Design review of a minibinder against a PPOX class F420-dependent enzyme

The target was a PPOX class F420-dependent enzyme from Actinomycetota.

Target sequence: MTLNPEVRRAFDSTALAHLATVLPDGSPHSIPLWVGTRGDHIVFLTGPQSRKARNLRRDPRVALSVAPADNPYQPVIVRGRVVEWIEGDAAWEIIDEISTKYIGQPYSREQDRVVLVVEAEHQTVGLT

Starting binder sequence: PSALLNILKKIIVAFLKWFKKNILKGSDDADDIQEYLRQVLATKAKHFAERVESGRLGEPDPQ

This is the structural model for those sequences.
Amino acid sequence: MTLNPEVRRAFDSTALAHLATVLPDGSPHSIPLWVGTRGDHIVFLTGPQSRKARNLRRDPRVALSVAPADNPYQPVIVRGRVVEWIEGDAAWEIIDEISTKYIGQPYSREQDRVVLVVEAEHQTVGLT
Amino acid sequence: PSALLNILKKIIVAFLKWFKKNILKGSDDADDIQEYLRQVLATKAKHFAERVESGRLGEPDPQ
């Protein structure tokens, strides 16, 4: 699904996204995090044994929201699924792009990381 | 890249390694919380380093 321009702008901004995933018992889990875009996909990094990573291995469904700092009345909401897991050097290229967006520097290689690639299935922009 | 930001990032990583081991120990969310804090603290360190390097130390954090 092609990303709406407002959705792309929000996920390319320096605001945090809020990620929802599904726990083993079907209940929701949520954590804010850095995000970015790669073509028409939303991307984020995580430790491979994090709660969100374990949730997504079992159930790839996600919800993501961003409240832009410069327009908090226009939240951006995406529902979709993880369609790809990227590891190794290819993941670190994406991770460094995300990190550079937020802090102007690459991300430290202190721990192993994976990149999850989200395909949007529904996109909503509030009050527009 | 800022030399001060590089130093602060190393301090943050070391602190969060200790924090995960000693404070978050056994939590199912420990890795998620550690990653979130690493990301947020790195952003704060960036803004602080920019203020120091521009000579604007003591001005409000823009974020």

Every structure and binding outcome described here was predicted by computation, and none was measured.

The first candidate made the changes D29E and D32V, and it ranked far worse than the starting design. The binder's D29 had hydrogen bonded to target H29, while its D32 had formed a salt bridge with target K52 and hydrogen bonds to the backbone of R51 and K52. The variant could not be placed reliably on the target. Valine can make none of those polar bonds, a likely cause, although D29E may have contributed.

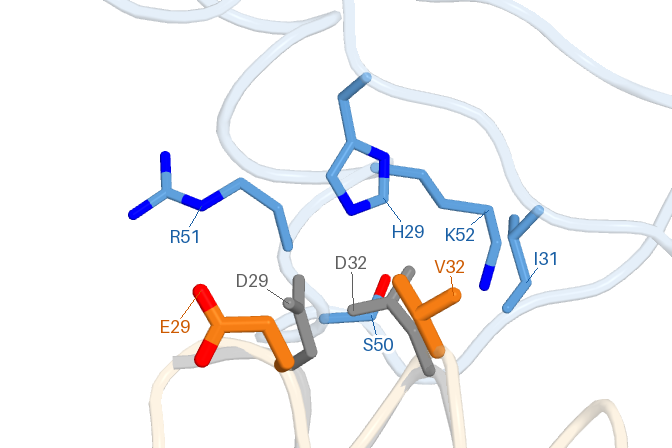
D32V and D29E overlaid on the earlier pose near target H29, R51 and K52, with old side chains gray, new ones orange and target residues blue. The close-ups each come from a single predicted structure, whose polar contacts are dashed; the description keeps to bonds found in a majority of the models.

N6L and V40M, also applied to the start, scored about level with it. Binder N6, in the first helix, had only grazed target Q105, and leucine found no lasting partner. In the second helix, methionine reached target L16 no better than valine had. Both positions appeared peripheral, and neither change was kept.

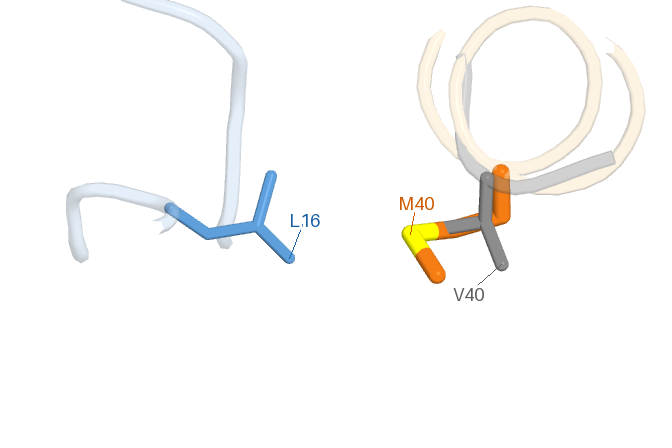
V40M beside target L16.

Combining Q34V, T43V and K46H in the second helix left the ranking about the same. Binder position 34 lost its hydrogen bond to target Q111, while valine at 43 settled against target W34 and I103, and histidine at 46 added a hydrogen bond to the I103 backbone. Gains and losses may have cancelled, or each may have mattered little. The start remained the running best.

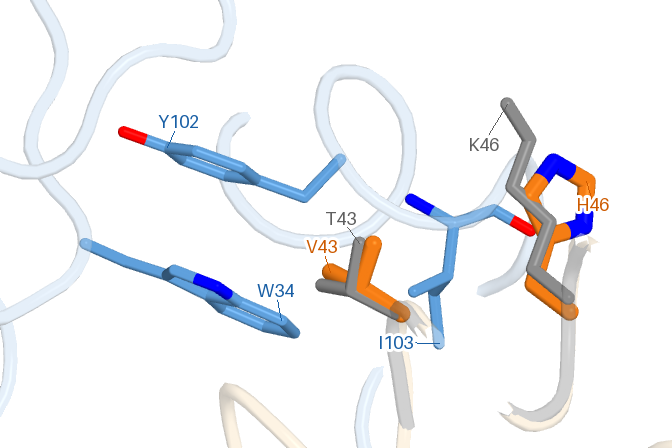
K46H and T43V with target W34, Y102 and I103.

With L5Y and V13I in the first helix, the next candidate was a better predicted binder and became the running best. The new side chains kept the old partners, target Q105 and E110 respectively. Elsewhere, binder E35 and Q39 came to rest against target Y107, and binder K9 and R38 lost hydrogen bonds. The same shifts had accompanied N6L and V40M without benefit, so the contacts did not explain the gain.

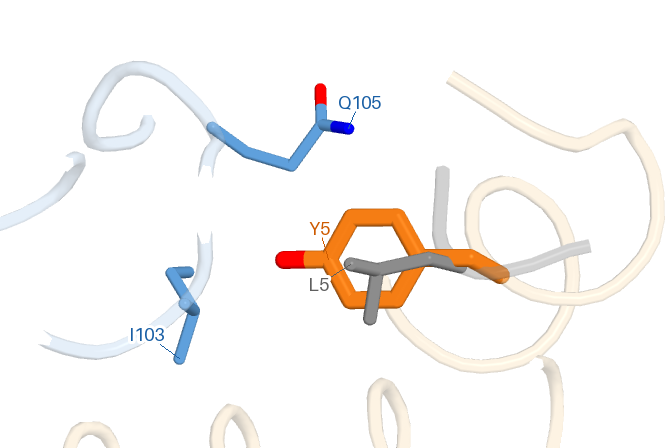
L5Y near target I103 and Q105.

Y5N, D31H and E35M together scored far below the new running best, with no dependable binding mode. Binder Y5 had lain against target Q105, and binder D31 against target S50. The binder's E35 had made a salt bridge with target R113 and a hydrogen bond to target Y107. Removing acidic groups beside a basic patch was a plausible cause, but no single change could be blamed.

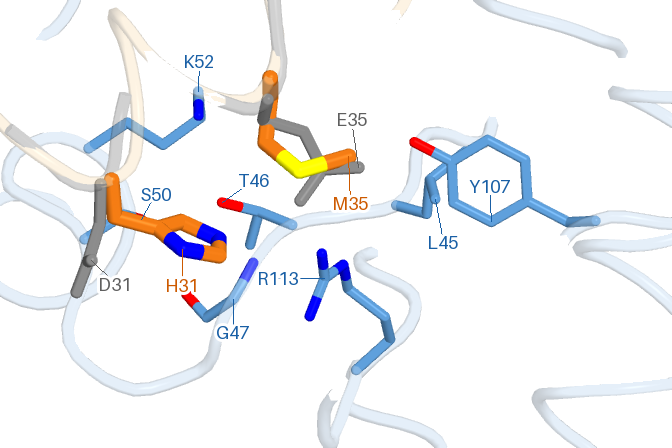
D31H and E35M overlaid on the earlier pose, with target S50, K52, Y107 and R113.

A candidate carrying D28P and E35K underperformed in silico by a wide margin, and its position on the target was uncertain. Binder D28, in the loop between the helices, had formed salt bridges with target R51 and R54. Proline removed that charge, while lysine at 35 would bring a positive charge toward target R113. Either could have spoiled the electrostatic match.

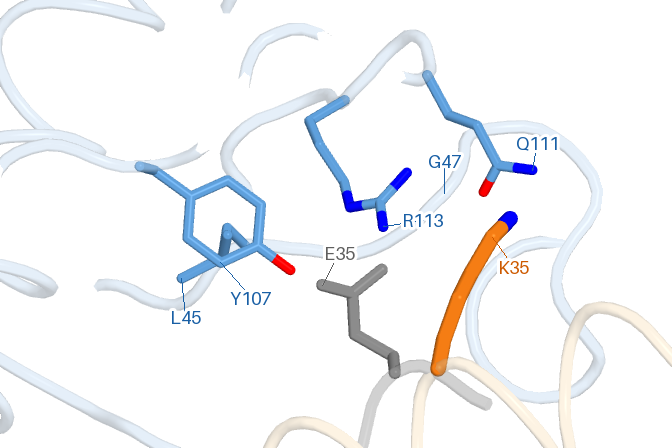
E35K among target G47, Y107, Q111 and R113.

D28Y, D32W and K46W gave a far poorer predicted binder, again without a trustworthy placement. Aromatic rings replaced the aspartates that had paired with target R51, K52 and R54, as well as the lysine lying against target I103 and Q105. A small carboxylate can accept hydrogen bonds from backbone amides and a bulky tryptophan cannot, which made D32W a reasonable suspect, though it was not tested alone.

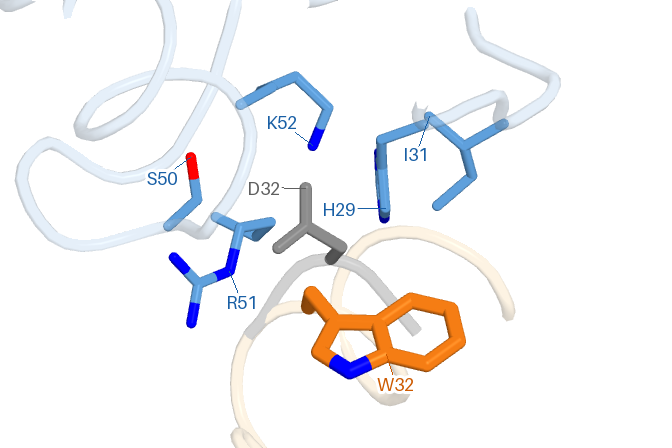
D32W beside target H29, I31, S50, R51 and K52.

The pair R38Y and A42V outperformed the running best in silico and was carried forward. Binder R38 had touched target Y107 but sat near the like charge of target R113. Tyrosine lay against target Y107 and S108 and hydrogen bonded to the S108 backbone. Valine at 42 reached target W34 and I103, where alanine had only brushed I103. Binder E35 also shifted from target Y107 to target T46 and G47. Relief of repulsion and fuller packing were both plausible contributors.

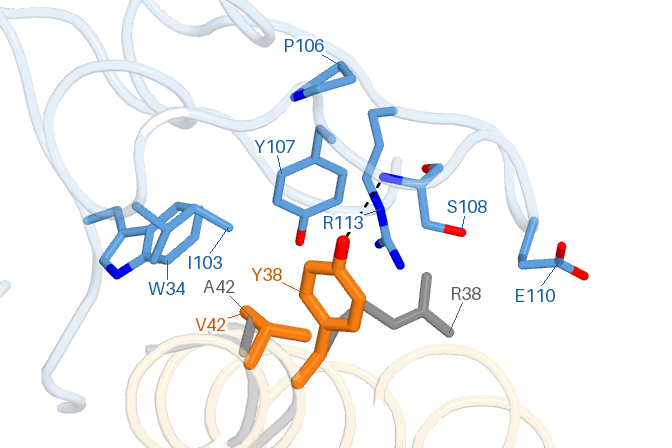
R38Y and A42V with target W34, I103, Y107, S108 and R113.

Next came Y5L, I13V and T43I, which ranked better and gave a new running best. Binder positions 5 and 13 returned to their starting residues and still met target Q105 and E110. Threonine at 43 had scarcely reached the target, whereas isoleucine rested on target W34, a natural partner for a nonpolar side chain. Binder S2 and K9 regained hydrogen bonds to target Q105, and K9 also touched target I103. The packing at 43 may have driven the gain, but it was not separated from the reversions.

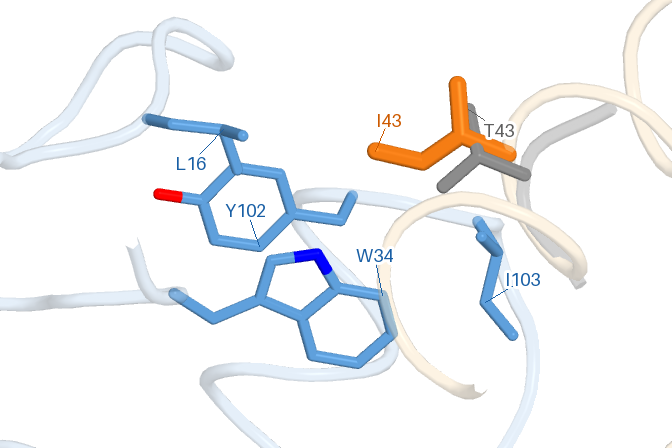
T43I near target L16, W34, Y102 and I103.

P1Y with Y38N scored below that design. Binder P1 had been marginal at target Q105, and tyrosine there held no stable contact. Asparagine at 38 hydrogen bonded to target Y107 but gave up the ring's packing on Y107 and S108 and the hydrogen bonds to S108. That loss seemed the likelier cause, and a new salt bridge from binder K17 to target E110 did not make up the difference.

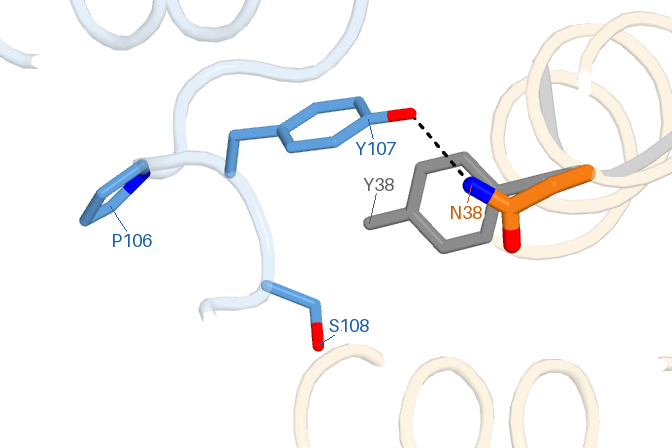
Y38N beside target P106, Y107 and S108.

Introducing Q34E and V42S made little difference to the ranking, and the running best stood. Glutamate preserved the hydrogen bond to target Q111, and serine still touched target W34 and I103, suggesting that a small polar residue could fit at 42. Binder E35 lost its salt bridge to target R113 without evident cost.

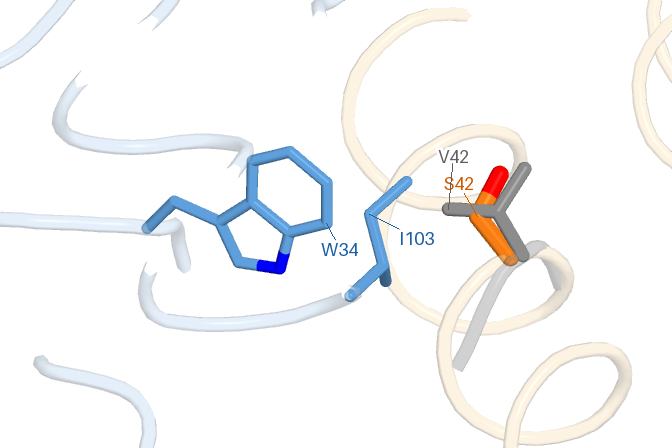
V42S with target W34 and I103.

The candidate with E35T and K46T ranked far worse. Binder E35 had hydrogen bonded to target T46 and the G47 backbone and formed salt bridges with target K52 and R113. The shorter, neutral threonine managed only a hydrogen bond to R113. Binder position 46 still touched target I103, although binder S2 and K9 lost contacts with target Q105 and I103 respectively. The loss of glutamate's reach and charge was the most likely explanation.

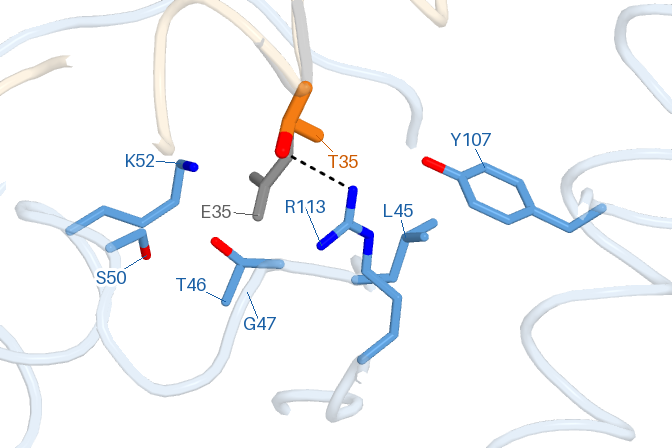
E35T among target T46, G47, K52 and R113.

Trimming two side chains with Q39A and V42A yielded a comparable predicted binder, which was not adopted. Alanine at 39 lost glutamine's side-chain hydrogen bond to the backbone of target W34 but kept its own backbone bond and packing there. Alanine at 42 still met target W34 and I103, and binder Y38 and I43 gained contacts with target W34 and Y102 respectively. These neighbours may have compensated.

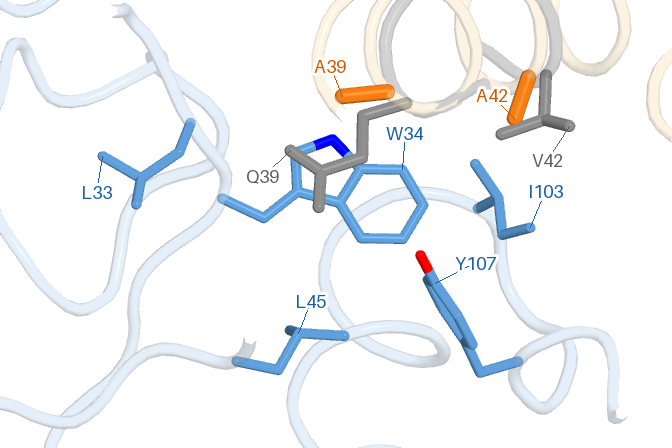
Q39A and V42A near target L33, W34, I103 and Y107.

At the same positions, Q39K and V42M scored far below the running best. Lysine lay against target L33 and W34 without glutamine's hydrogen bonds, and methionine touched target I103 but no longer W34. Binder E35 lost its salt bridge to target R113, and binder Y38 a hydrogen bond to target S108. Since alanines had been tolerated, added positive charge at 39 or excess length at 42 seemed more likely at fault than the absence of the old side chains.

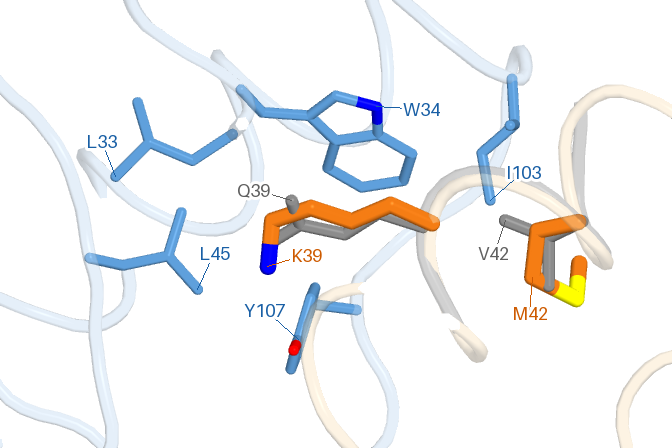
Q39K and V42M near target L33, W34, I103 and Y107.

V42A and K46Y performed on a par with the running best in silico and were not kept. Alanine again retained contact with target W34 and I103, and tyrosine leaned on I103 as lysine had. The charge at binder position 46 thus appeared dispensable. Alanine's repeated adequacy at 42 also hinted that R38Y had mattered more in the earlier pair.

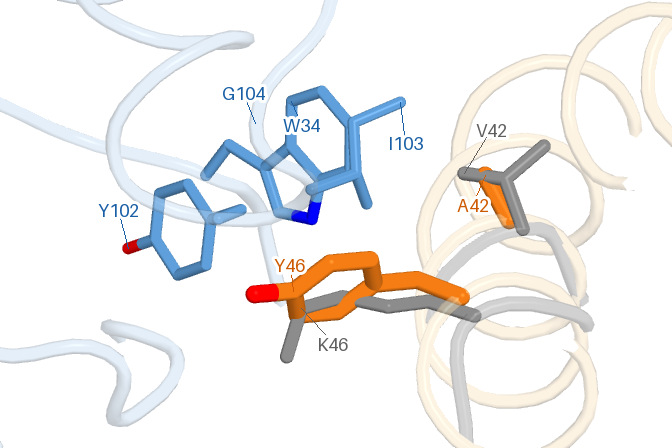
V42A and K46Y with target W34, Y102 and I103.

D31V and Y36F ranked about the same as the running best, which stayed in place. Valine touched target S50 as aspartate had, and phenylalanine kept tyrosine's packing against target I31 and P32. Neither the charge at binder position 31 nor the hydroxyl at 36 seemed necessary.

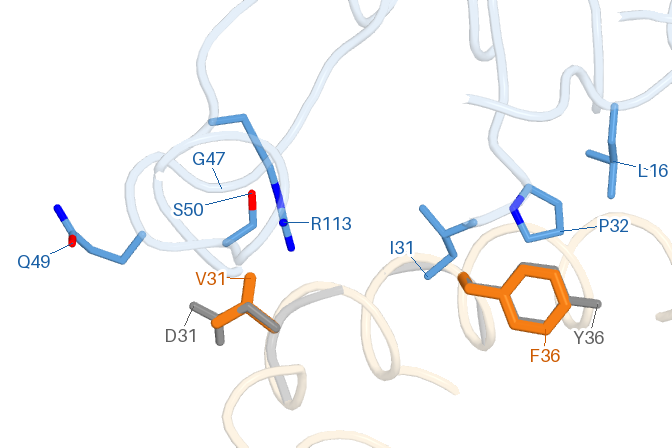
Y36F and D31V beside target I31, P32 and S50.

The best design overall was the candidate produced by Y5L, I13V and T43I. It differed from the start by R38Y, A42V and T43I, ranked far better than the start, and had a confidently predicted interface.

Final binder sequence: PSALLNILKKIIVAFLKWFKKNILKGSDDADDIQEYLYQVLVIKAKHFAERVESGRLGEPDPQ

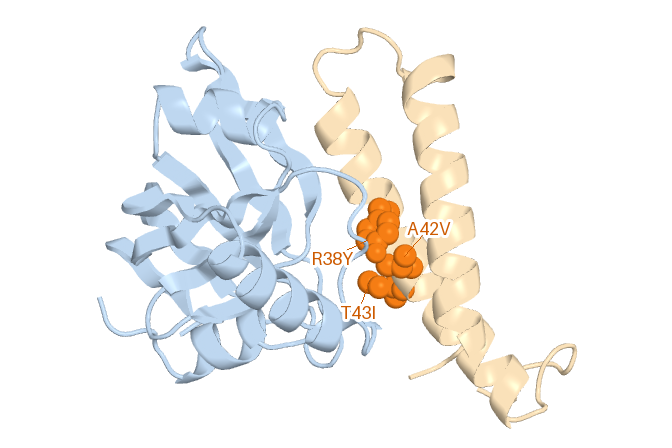
The final complex, with the target pale blue, the binder pale orange and the side chains changed by R38Y, A42V and T43I as orange spheres.

Above all, the predictions favored acidic residues at binder positions 28, 32 and 35, facing target R51, K52, R54 and R113. Every candidate that replaced one of them fell far behind, though always with other changes present. The predictions also favored tyrosine at binder position 38 against target Y107 and S108, and a compact residue at 42 with isoleucine at 43 over the nonpolar patch around target W34 and I103. Either aromatic ring tried at binder position 36 served against target I31 and P32, while the first helix lay along target Q105 and E110.

Binder positions 6, 31, 34, 40 and 46 each accepted some substitution, and 39 accepted alanine. The predictions disfavored removing or reversing the key negative charges, trading the ring at 38 for a short polar side chain, and combining a positive residue at 39 with a long one at 42.